Biochemist: The target is an Lrp/AsnC family transcriptional regulator from Kibdelosporangium: MPDPGTLDSVDVAILRILQADGRIANKDLAAQVGVAPSTCLDRVARLKRLGVIIGYTATVSPEAVGRSVQAMLAVQLQPHARPLIDPFVKHVQSLPETVALHHVTGGSDFMVHVACHSTGDLQRLVLDEYTSRREVGRVETHLIFSTWAGGPVLPPP

The starting minibinder is: MRRRRRRVEFEEVELKNNKYVLQLRVVYDKDTGVYSLESIVKNKKTDNYSVFKFRTSDKEELDKFIDDLIEVVR

Modelled complex:
């Protein structure tokens, strides 16, 4: 497990820049953080090896790809569903509408972020893929009207 | 204190078929001009249910949402 006390100011700067521009050329990243290119390469490789950088990805607009209806599904499983949690997670992960799945505390067991083509497709998704399953007890759907991104994930100050 | 006049614009609808029981409740708040829809769809095979809550001041948006839901359940 990485220790925030082992990440120095150069590591933090690298993390900040990569989270804004993951395709930045190494020479440009090195220049911005004030180190030699070989040092920058070593630092990035170390951050990956330590599991601090877990991957690179493209951020896609759901609206631009025809998935303009987004919702958070609050899913409560049946009381005796413990052995069925793993099959449930696998099922939800397999669905093309699933953006993210969170196992949470409180009145619900999971919060699932979904992106759908239409409200009709959202409602069909819930009926066909959630309430149809014996491990699911209740699904409450919350439409997402707006999303604002947070800043980069960095060590606490 | 809650305002009792909200229930004057109260409607409840139930639809059943072989797969589902759909219950709709719509409340219109005259003071705010907002419609509140609560829908419950029960899967008759599993006894599981979904709850959907929707608020809008736009009557056309409400009607489209209800029409879509009835079509999905049908």
């Amino acid at each position: 497990m990485p220790d925030p006390g082992t990440l120095d100011s150069v590591d933090v700067a690298i993390l900040r820049i990569l989270q804004a521009d993951g395709r930045i050329a190494n020479k440009d990243l090195a220049a911005q953080v004030g180190v030699a290119p070989s040092t920058c390469l070593d630092r990035v490789a170390r951050l990956k090896r330590l599991g601090v950088i877990i991957g690179y990805t493209a951020t896609v607009s759901p609206e631009a790809v025809g998935r303009s209806v987004q919702a958070m599904l609050a899913v409560q499983l049946q009381p005796h569903a413990r052995p069925l949690i793993d099959p449930f997670v696998k099922h939800v992960q397999s669905l093309p509408e699933t953006v993210a799945l969170h196992h949470v505390t409180g009145g619900s067991d999971f919060m699932v972020h979904v992106a759908c083509h239409s409200t009709g497709d959202l409602q069909r998704l819930v009926l066909d893929e959630y309430t149809s399953r014996r491990e699911v007890g209740r699904v409450e759907t919350h439409l997402i009207f707006s999303t604002w991104a947070g800043g980069p994930v960095l060590p606490p100050p | 204190m809650r305002r009792r006049r909200r229930r004057v614009e109260f409607e409840e609808v139930e639809l059943k078929n072989n797969k589902y029981v759909l219950q709709l409740r719509v409340v219109y708040d005259k003071d705010t001009g907002v419609y509140s829809l609560e829908s419950i769809v029960k899967n008759k095979k599993t006894d599981n249910y979904s709850v959907f809550k929707f608020r809008t001041s736009d009557k056309e948006e409400l009607d489209k949402f209800i029409d879509d839901l009835i079509e999905v359940v049908r």

Where do they meet?

Structural biologist: Binder strand 4 pairs with the target strand spanning Gly137 to Leu143, while binder helix 1 lies against the target helix carrying Thr119, Gln123 and Leu127. Residues numbered up to 74 here are the binder's, and higher numbers are the target's. All structures and binding changes are computed predictions, not measurements. Each step is compared with the reference, the best design so far.

Biochemist: Take p.Tyr20Phe/p.Phe52Ile. Tyr20, on strand 2, rests on Leu127, and Phe52, on strand 4, meets Leu122, Thr141 and Leu143.

Structural biologist: The prediction is about level, so the reference stays. Phe20 keeps Leu127, and Ile52 loses only Leu122. Both remain hydrophobic, which probably preserves the packing.

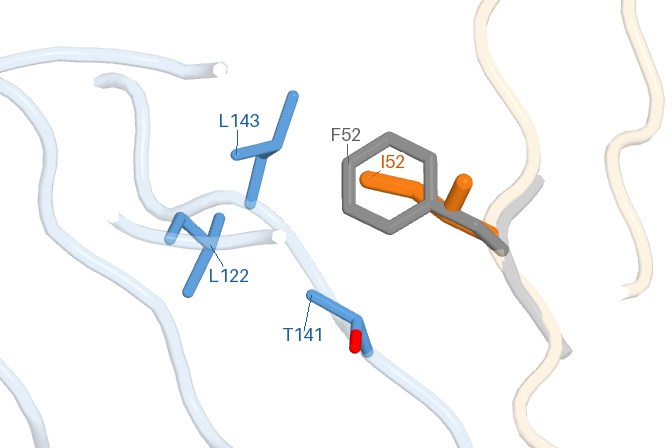
Position 52 changes from Phe (gray) to Ile (orange), with target residues Leu122, Thr141 and Leu143 in blue. These views use one predicted model apiece and draw its polar contacts as dashes; a bond that most other predictions lack is treated as absent in the text.

Biochemist: And p.Tyr49Leu/p.Phe54Leu, both on strand 4? Tyr49 pairs its backbone with Gly137 and Val139, and both touches and hydrogen-bonds to Arg138. Phe54 contacts Leu143.

Structural biologist: This comes out ahead in the prediction and becomes the reference. Leu49 keeps the backbone pairing but gives up Arg138, and Leu54 just grazes Phe145. Those losses don't explain the gain, though neither ring appears essential.

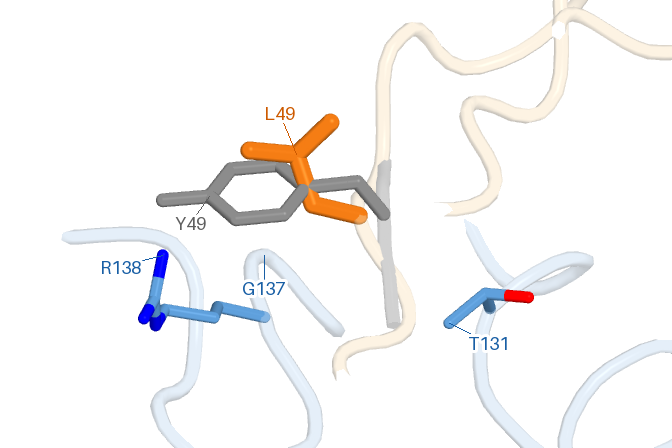
p.Tyr49Leu is shown with Thr131, Gly137 and Arg138.

Biochemist: What about p.Ser50Thr/p.Glu61Asp? Ser50, on strand 4, brushes Val126, Leu127, Thr131 and Val139, while helix residue Glu61 skims Phe145.

Structural biologist: It scores far below the reference, with no reliable binding arrangement predicted. Threonine's extra methyl may crowd the space around position 50, but Asp61 could contribute too.

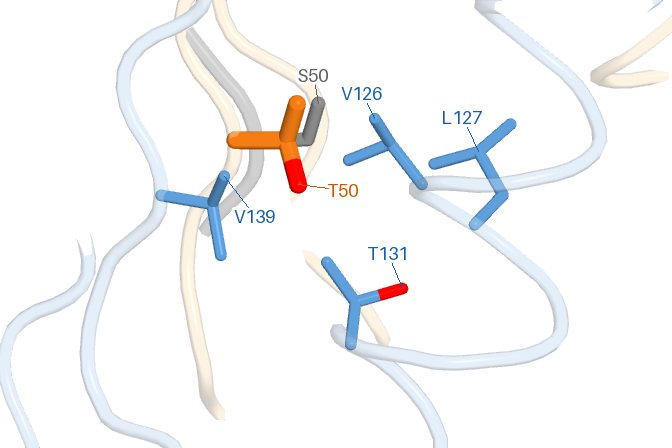
p.Ser50Thr is shown with Val126, Leu127, Thr131 and Val139.

Biochemist: How does p.Ser50Met/p.Phe52Tyr/p.Val72Leu fare? Ser50 has those light contacts, Phe52 meets Thr141 and Leu143, and helix residue Val72 sits against Gly120, Gln123 and Arg124.

Structural biologist: Far behind in the prediction, again without a dependable placement. All three side chains grow, so crowding is plausible.

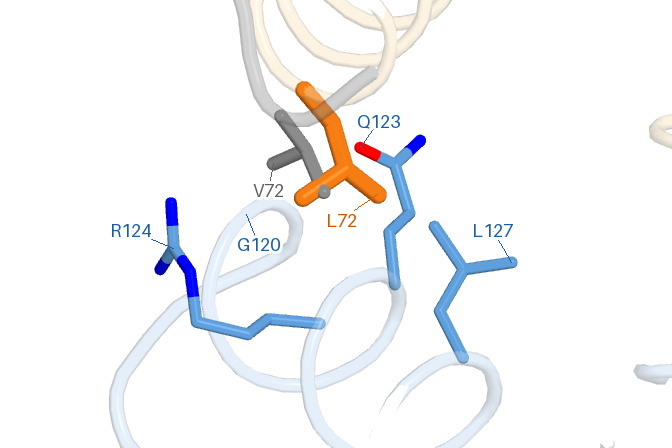
p.Val72Leu is shown with Gly120, Gln123, Arg124 and Leu127.

Biochemist: Consider p.Ser50Tyr/p.Val51Ile/p.Leu69His. Ser50 makes only glancing contact. Val51 pairs with Val139 and Thr141 and touches Glu140, while Leu69, in the helix, leans on Gln123 with a backbone-mediated hydrogen bond.

Structural biologist: The trio scores well below the reference. Tyr50 presses on Gln123, Val126 and Leu127, Ile51 adds Arg138, and His69 hydrogen-bonds to Gln123. Yet Val72 loses Gly120 and Arg124, suggesting that the added bulk displaces the binder helix.

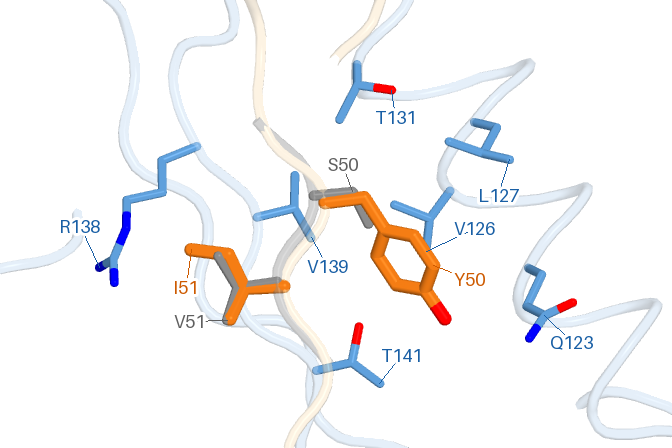
p.Val51Ile and p.Ser50Tyr are shown with Gln123, Val126, Leu127, Arg138 and Val139.

Biochemist: And p.Phe52Pro/p.Lys53Gly/p.Leu69Met? Phe52 covers Thr141 and Leu143, neighboring Lys53 forms a salt bridge with Glu140, and Leu69 lies on Gln123.

Structural biologist: That comes out behind in the prediction. Met69 still meets Gln123, but Pro52 and Gly53 hardly reach Thr141, and the salt bridge disappears. Proline and glycine also tend to destabilize strands.

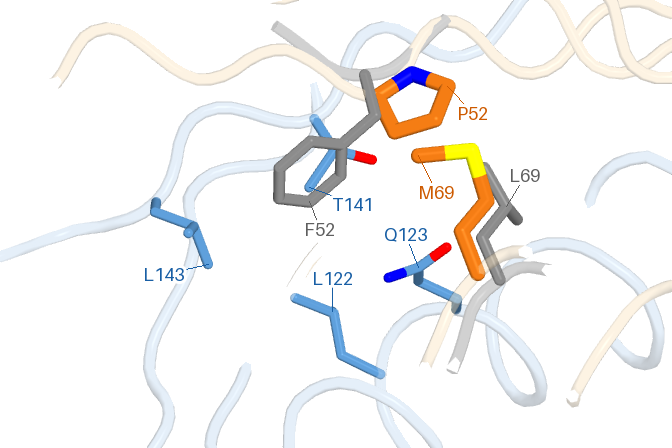
p.Phe52Pro and p.Leu69Met are shown with Leu122, Gln123, Thr141 and Leu143.

Biochemist: What of p.Arg7Gln/p.Glu12Arg/p.Leu69Val? The first two, on strand 1, have no lasting target contact, while Leu69 has Gln123.

Structural biologist: It scores above the reference and replaces it. Gln7 and Arg12 stay off the interface, and Val69 touches Gln123 without the hydrogen bond. The contacts offer no explanation for the improvement.

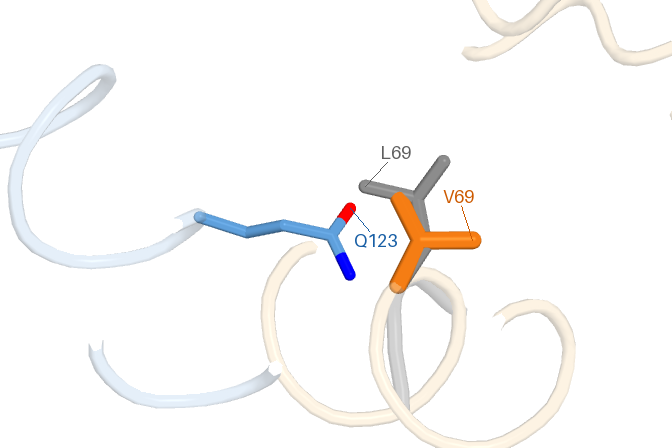
p.Leu69Val is shown with Gln123.

Biochemist: Take p.Leu49Thr/p.Val69Asn/p.Val72Gln. Leu49 pairs with Gly137 and Val139, Val69 touches Gln123, and Val72 spans Gly120, Gln123 and Arg124.

Structural biologist: The prediction puts this behind. Thr49 keeps the pairing and Asn69 hydrogen-bonds to Gln123, but Gln72 retains only Gln123, and Asp68 loses Gly120. Polar groups probably replace the nonpolar packing between the helices poorly.

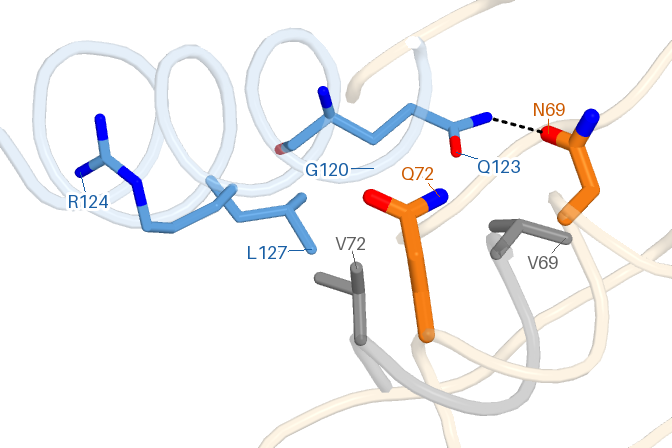
p.Val72Gln and p.Val69Asn are shown with Gly120, Gln123, Arg124 and Leu127.

Biochemist: How about p.Lys19Pro/p.Val69Leu? Lys19 is in a loop with no regular target contact, and Val69 rests on Gln123.

Structural biologist: The pair scores below the reference. Leu69 regains the hydrogen bond, and Phe52 shifts from Leu143 toward Gln123 and Val126. Pro19 makes no lasting contact but might strain its loop.

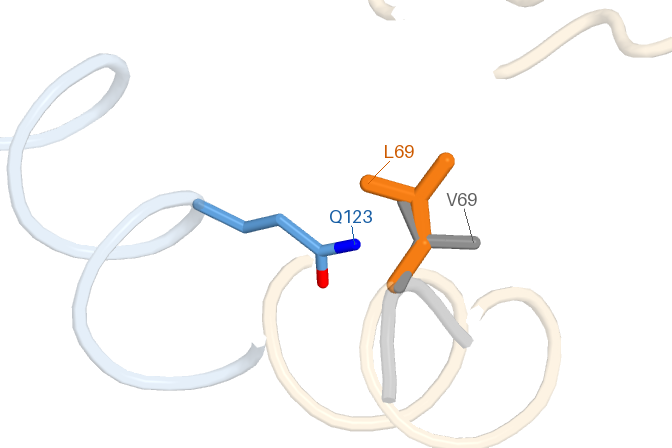
p.Val69Leu is shown with Gln123.

Biochemist: And p.Asn17Glu/p.Ser50Ala? Loop residue Asn17 is off the interface, while Ser50 brushes Val126, Leu127, Thr131 and Val139.

Structural biologist: It falls behind in the prediction. Ala50 keeps those light contacts, Glu17 gains none, Asn43 finds a hydrogen bond to Thr131, and Phe52 makes the same shift. Nothing there clearly accounts for the drop.

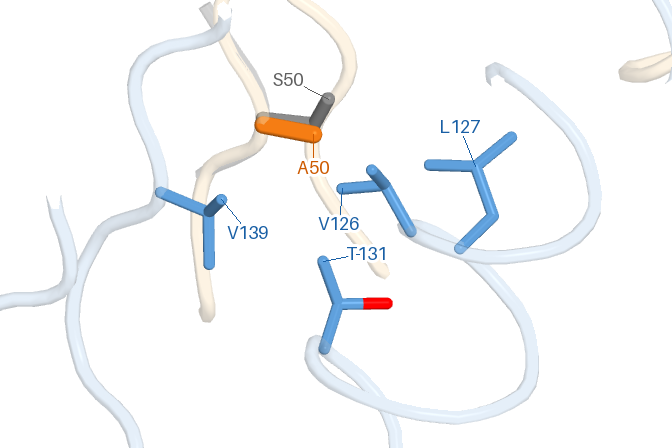
p.Ser50Ala is shown with Val126, Leu127, Thr131 and Val139.

Biochemist: What about p.Ser50Ala/p.Val69Leu, with Ser50 grazing those same residues and Val69 against Gln123?

Structural biologist: This comes out ahead in the prediction and is the new reference. Ala50 sits much as serine does, Leu69 hydrogen-bonds to Gln123, Asn43 bonds to and touches Thr131, and Phe52 trades Leu143 for Gln123. Alanine may suit its largely nonpolar surroundings. Either Pro19 and Glu17 mask a benefit in the previous steps, or these two mutations need each other.

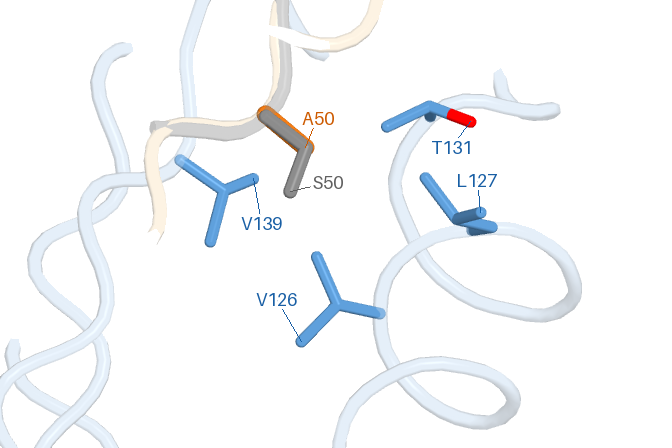
p.Ser50Ala is shown with Val126, Leu127, Thr131 and Val139.

Biochemist: Consider p.Lys19Pro/p.Lys53Tyr/p.Arg55Lys. Lys19 is off the interface, Lys53 bridges to Glu140, and Arg55, further along strand 4, skims Phe145.

Structural biologist: That scores below the reference. Tyr53 lies against Glu140 and His142 and pairs its backbone with Thr141, while Lys55 still skims Phe145. Losing the salt bridge may outweigh those gains, though Pro19 is also suspect.

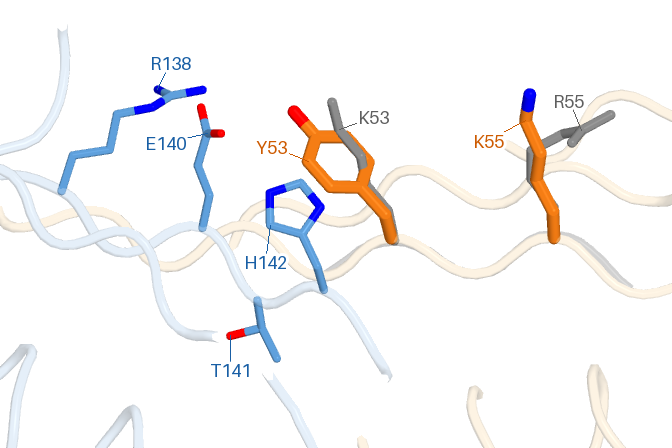
p.Lys53Tyr and p.Arg55Lys are shown with Arg138, Glu140, Thr141 and His142.

Biochemist: And p.Tyr20Ile/p.Val72Ala? Tyr20 rests on Leu127, and Val72 on Gly120, Gln123 and Arg124.

Structural biologist: It comes out behind in the prediction. Ile20 leaves Leu127, Ala72 only brushes the target helix, and Asn43 loses Thr131. The smaller side chains probably fail to span the gap.

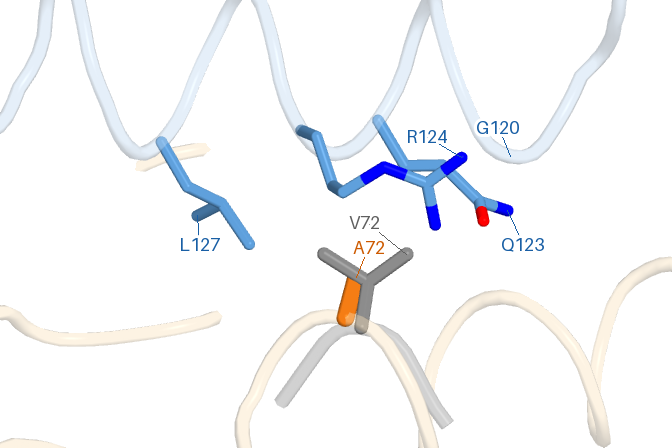
p.Val72Ala is shown with Gly120, Gln123, Arg124 and Leu127.

Biochemist: What happens with p.Val41Pro/p.Phe52Trp/p.Lys53Arg? Val41, on strand 3, touches Leu127. Phe52 meets Gln123, Val126, Leu127 and Thr141, and Lys53 has its salt bridge.

Structural biologist: The design scores far below the reference, and no trustworthy complex emerges. Arginine keeps the charge, so likelier causes are proline disrupting the sheet or tryptophan overfilling the site.

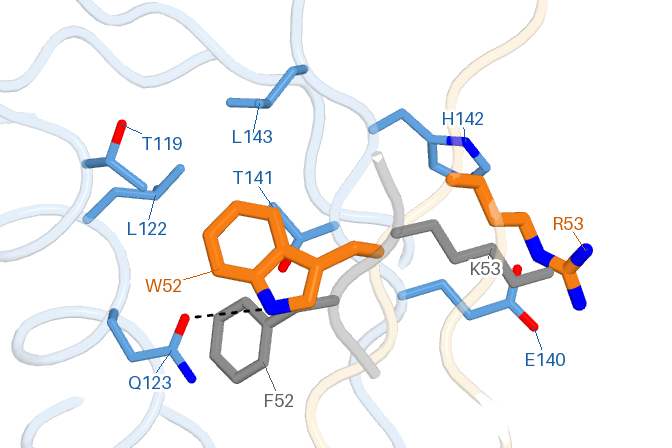
p.Phe52Trp and p.Lys53Arg are shown with Leu122, Gln123, Glu140, Thr141 and Leu143.

Biochemist: Take p.Asn43Leu/p.Leu69Ala/p.Val72Leu. Asn43, on strand 3, hydrogen-bonds to Thr131, Leu69 holds Gln123, and Val72 spans Gly120 to Arg124.

Structural biologist: The prediction places it far behind. Leu43 cannot make that bond, Ala69 scarcely reaches Gln123, and Leu72 misses Gly120. Loop residue Thr46 also loses Thr131 and Ser132, so both the loop and the helix seem less well seated.

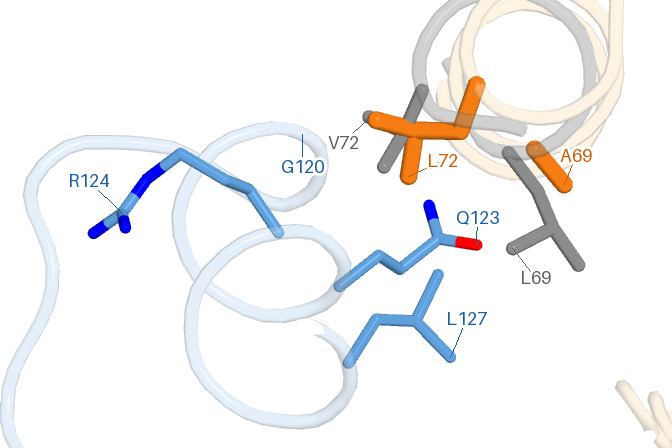
p.Val72Leu and p.Leu69Ala are shown with Gly120, Gln123, Arg124 and Leu127.

Biochemist: How does p.Asn43His/p.Leu49Ala do? Asn43 engages Thr131, and Leu49 pairs with Gly137 and Val139.

Structural biologist: It scores a long way below the reference. His43 touches Ser132 instead of Thr131, while Ala49 keeps the pairing. The lost hydrogen bond may matter, as may alanine's weak preference for strands.

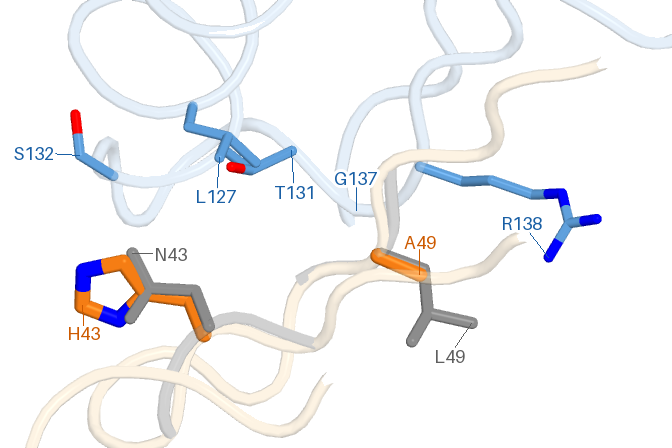
p.Leu49Ala and p.Asn43His are shown with Thr131, Ser132, Gly137 and Arg138.

Biochemist: And p.Arg55Leu/p.Phe65Leu? Arg55 grazes Phe145. Phe65, in the helix, contacts Thr119 and Leu143, with a backbone-mediated hydrogen bond to Gln123.

Structural biologist: This lands behind in the prediction. Leu55 loses contact and Leu65 keeps only Thr119. Although Tyr20 gains hydrogen bonds to Leu127 and Asp128, Phe52 leaves the target helix for Leu143. The ring at 65 may normally fill that space.

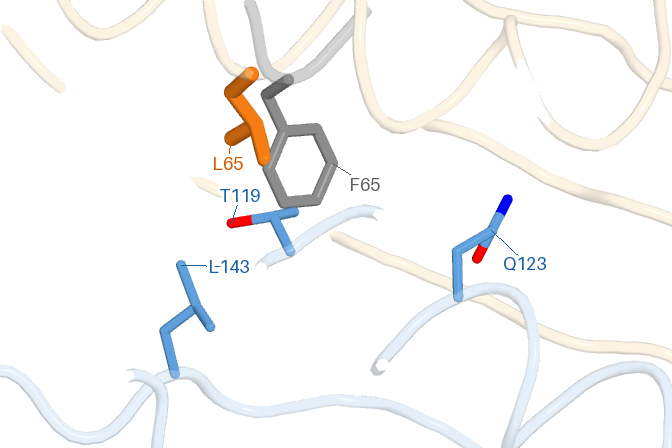
p.Phe65Leu is shown with Thr119, Gln123 and Leu143.

Biochemist: What about p.Met1Ser/p.Lys19Pro/p.Lys53Tyr? Met1 and Lys19 are off the interface, and Lys53 bridges to Glu140.

Structural biologist: It scores below the reference. Tyr53 again meets Glu140 and His142 without a charge to offer. Because Pro19 accompanies it both times, their effects can't be separated.

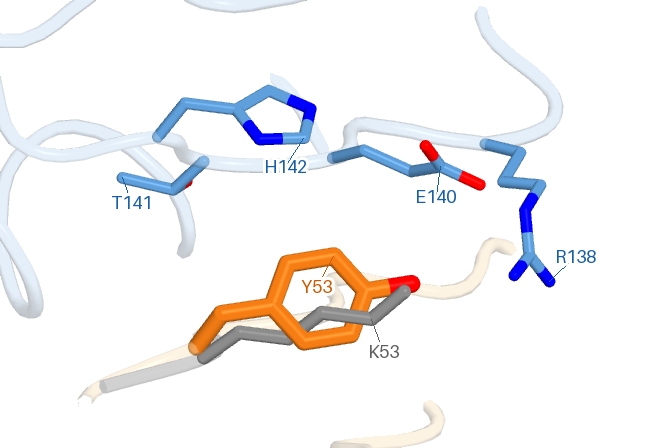
p.Lys53Tyr is shown with Arg138, Glu140, Thr141 and His142.

Biochemist: And p.Tyr20Met/p.Phe52His/p.Leu69Thr? Tyr20 touches Leu127, Phe52 reaches Gln123, Val126, Leu127 and Thr141, and Leu69 rests on Gln123.

Structural biologist: That comes out far behind in the prediction. Met20 only skims Leu127, His52 meets just Thr141 and Leu143, and Thr69 hydrogen-bonds to Gln123 without packing. Asn43 also loses Thr131. Reduced hydrophobic cover of the target helix is a likely cause.

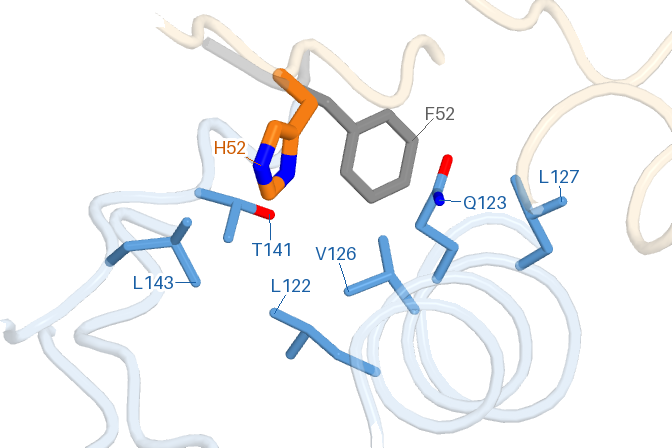
p.Phe52His is shown with Gln123, Val126, Leu127, Thr141 and Leu143.

Biochemist: Which design is best overall?

Structural biologist: The one carrying p.Arg7Gln/p.Glu12Arg/p.Tyr49Leu/p.Ser50Ala/p.Phe54Leu, with position 69 back at leucine. It scores far above the start, with a confidently predicted interface: MRRRRRQVEFERVELKNNKYVLQLRVVYDKDTGVYSLESIVKNKKTDNLAVFKLRTSDKEELDKFIDDLIEVVR

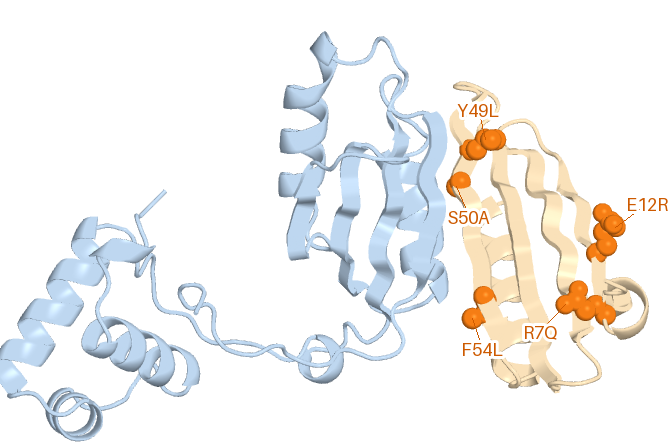
The final complex shows the target in pale blue, the binder in pale orange and side chains differing from the start as orange spheres.

Biochemist: So what does this target want?

Structural biologist: The predictions favor a strand whose backbone pairs with Gly137, Val139 and Thr141 through Leu49 and Val51, with Lys53 opposite Glu140, Leu54 against Phe145 and a small residue at 50. Beside it, they favor hydrophobic cover for the target helix: an aromatic ring at 20 and Val41 on Leu127, Phe52 and Phe65 reaching between the target's helix and strand, leucine or valine at 69, and valine at 72.

Hydrogen bonds complete the modelled interface, from Asn43, Thr46 and Asn48 around Thr131 and from Asp68 to Thr119, although the last three positions are never varied. The predictions disfavor bulk at 50, polar replacements at 52, 69 and 72, and proline in the strands or at 19. Since every step combines mutations, each single-position preference remains an inference.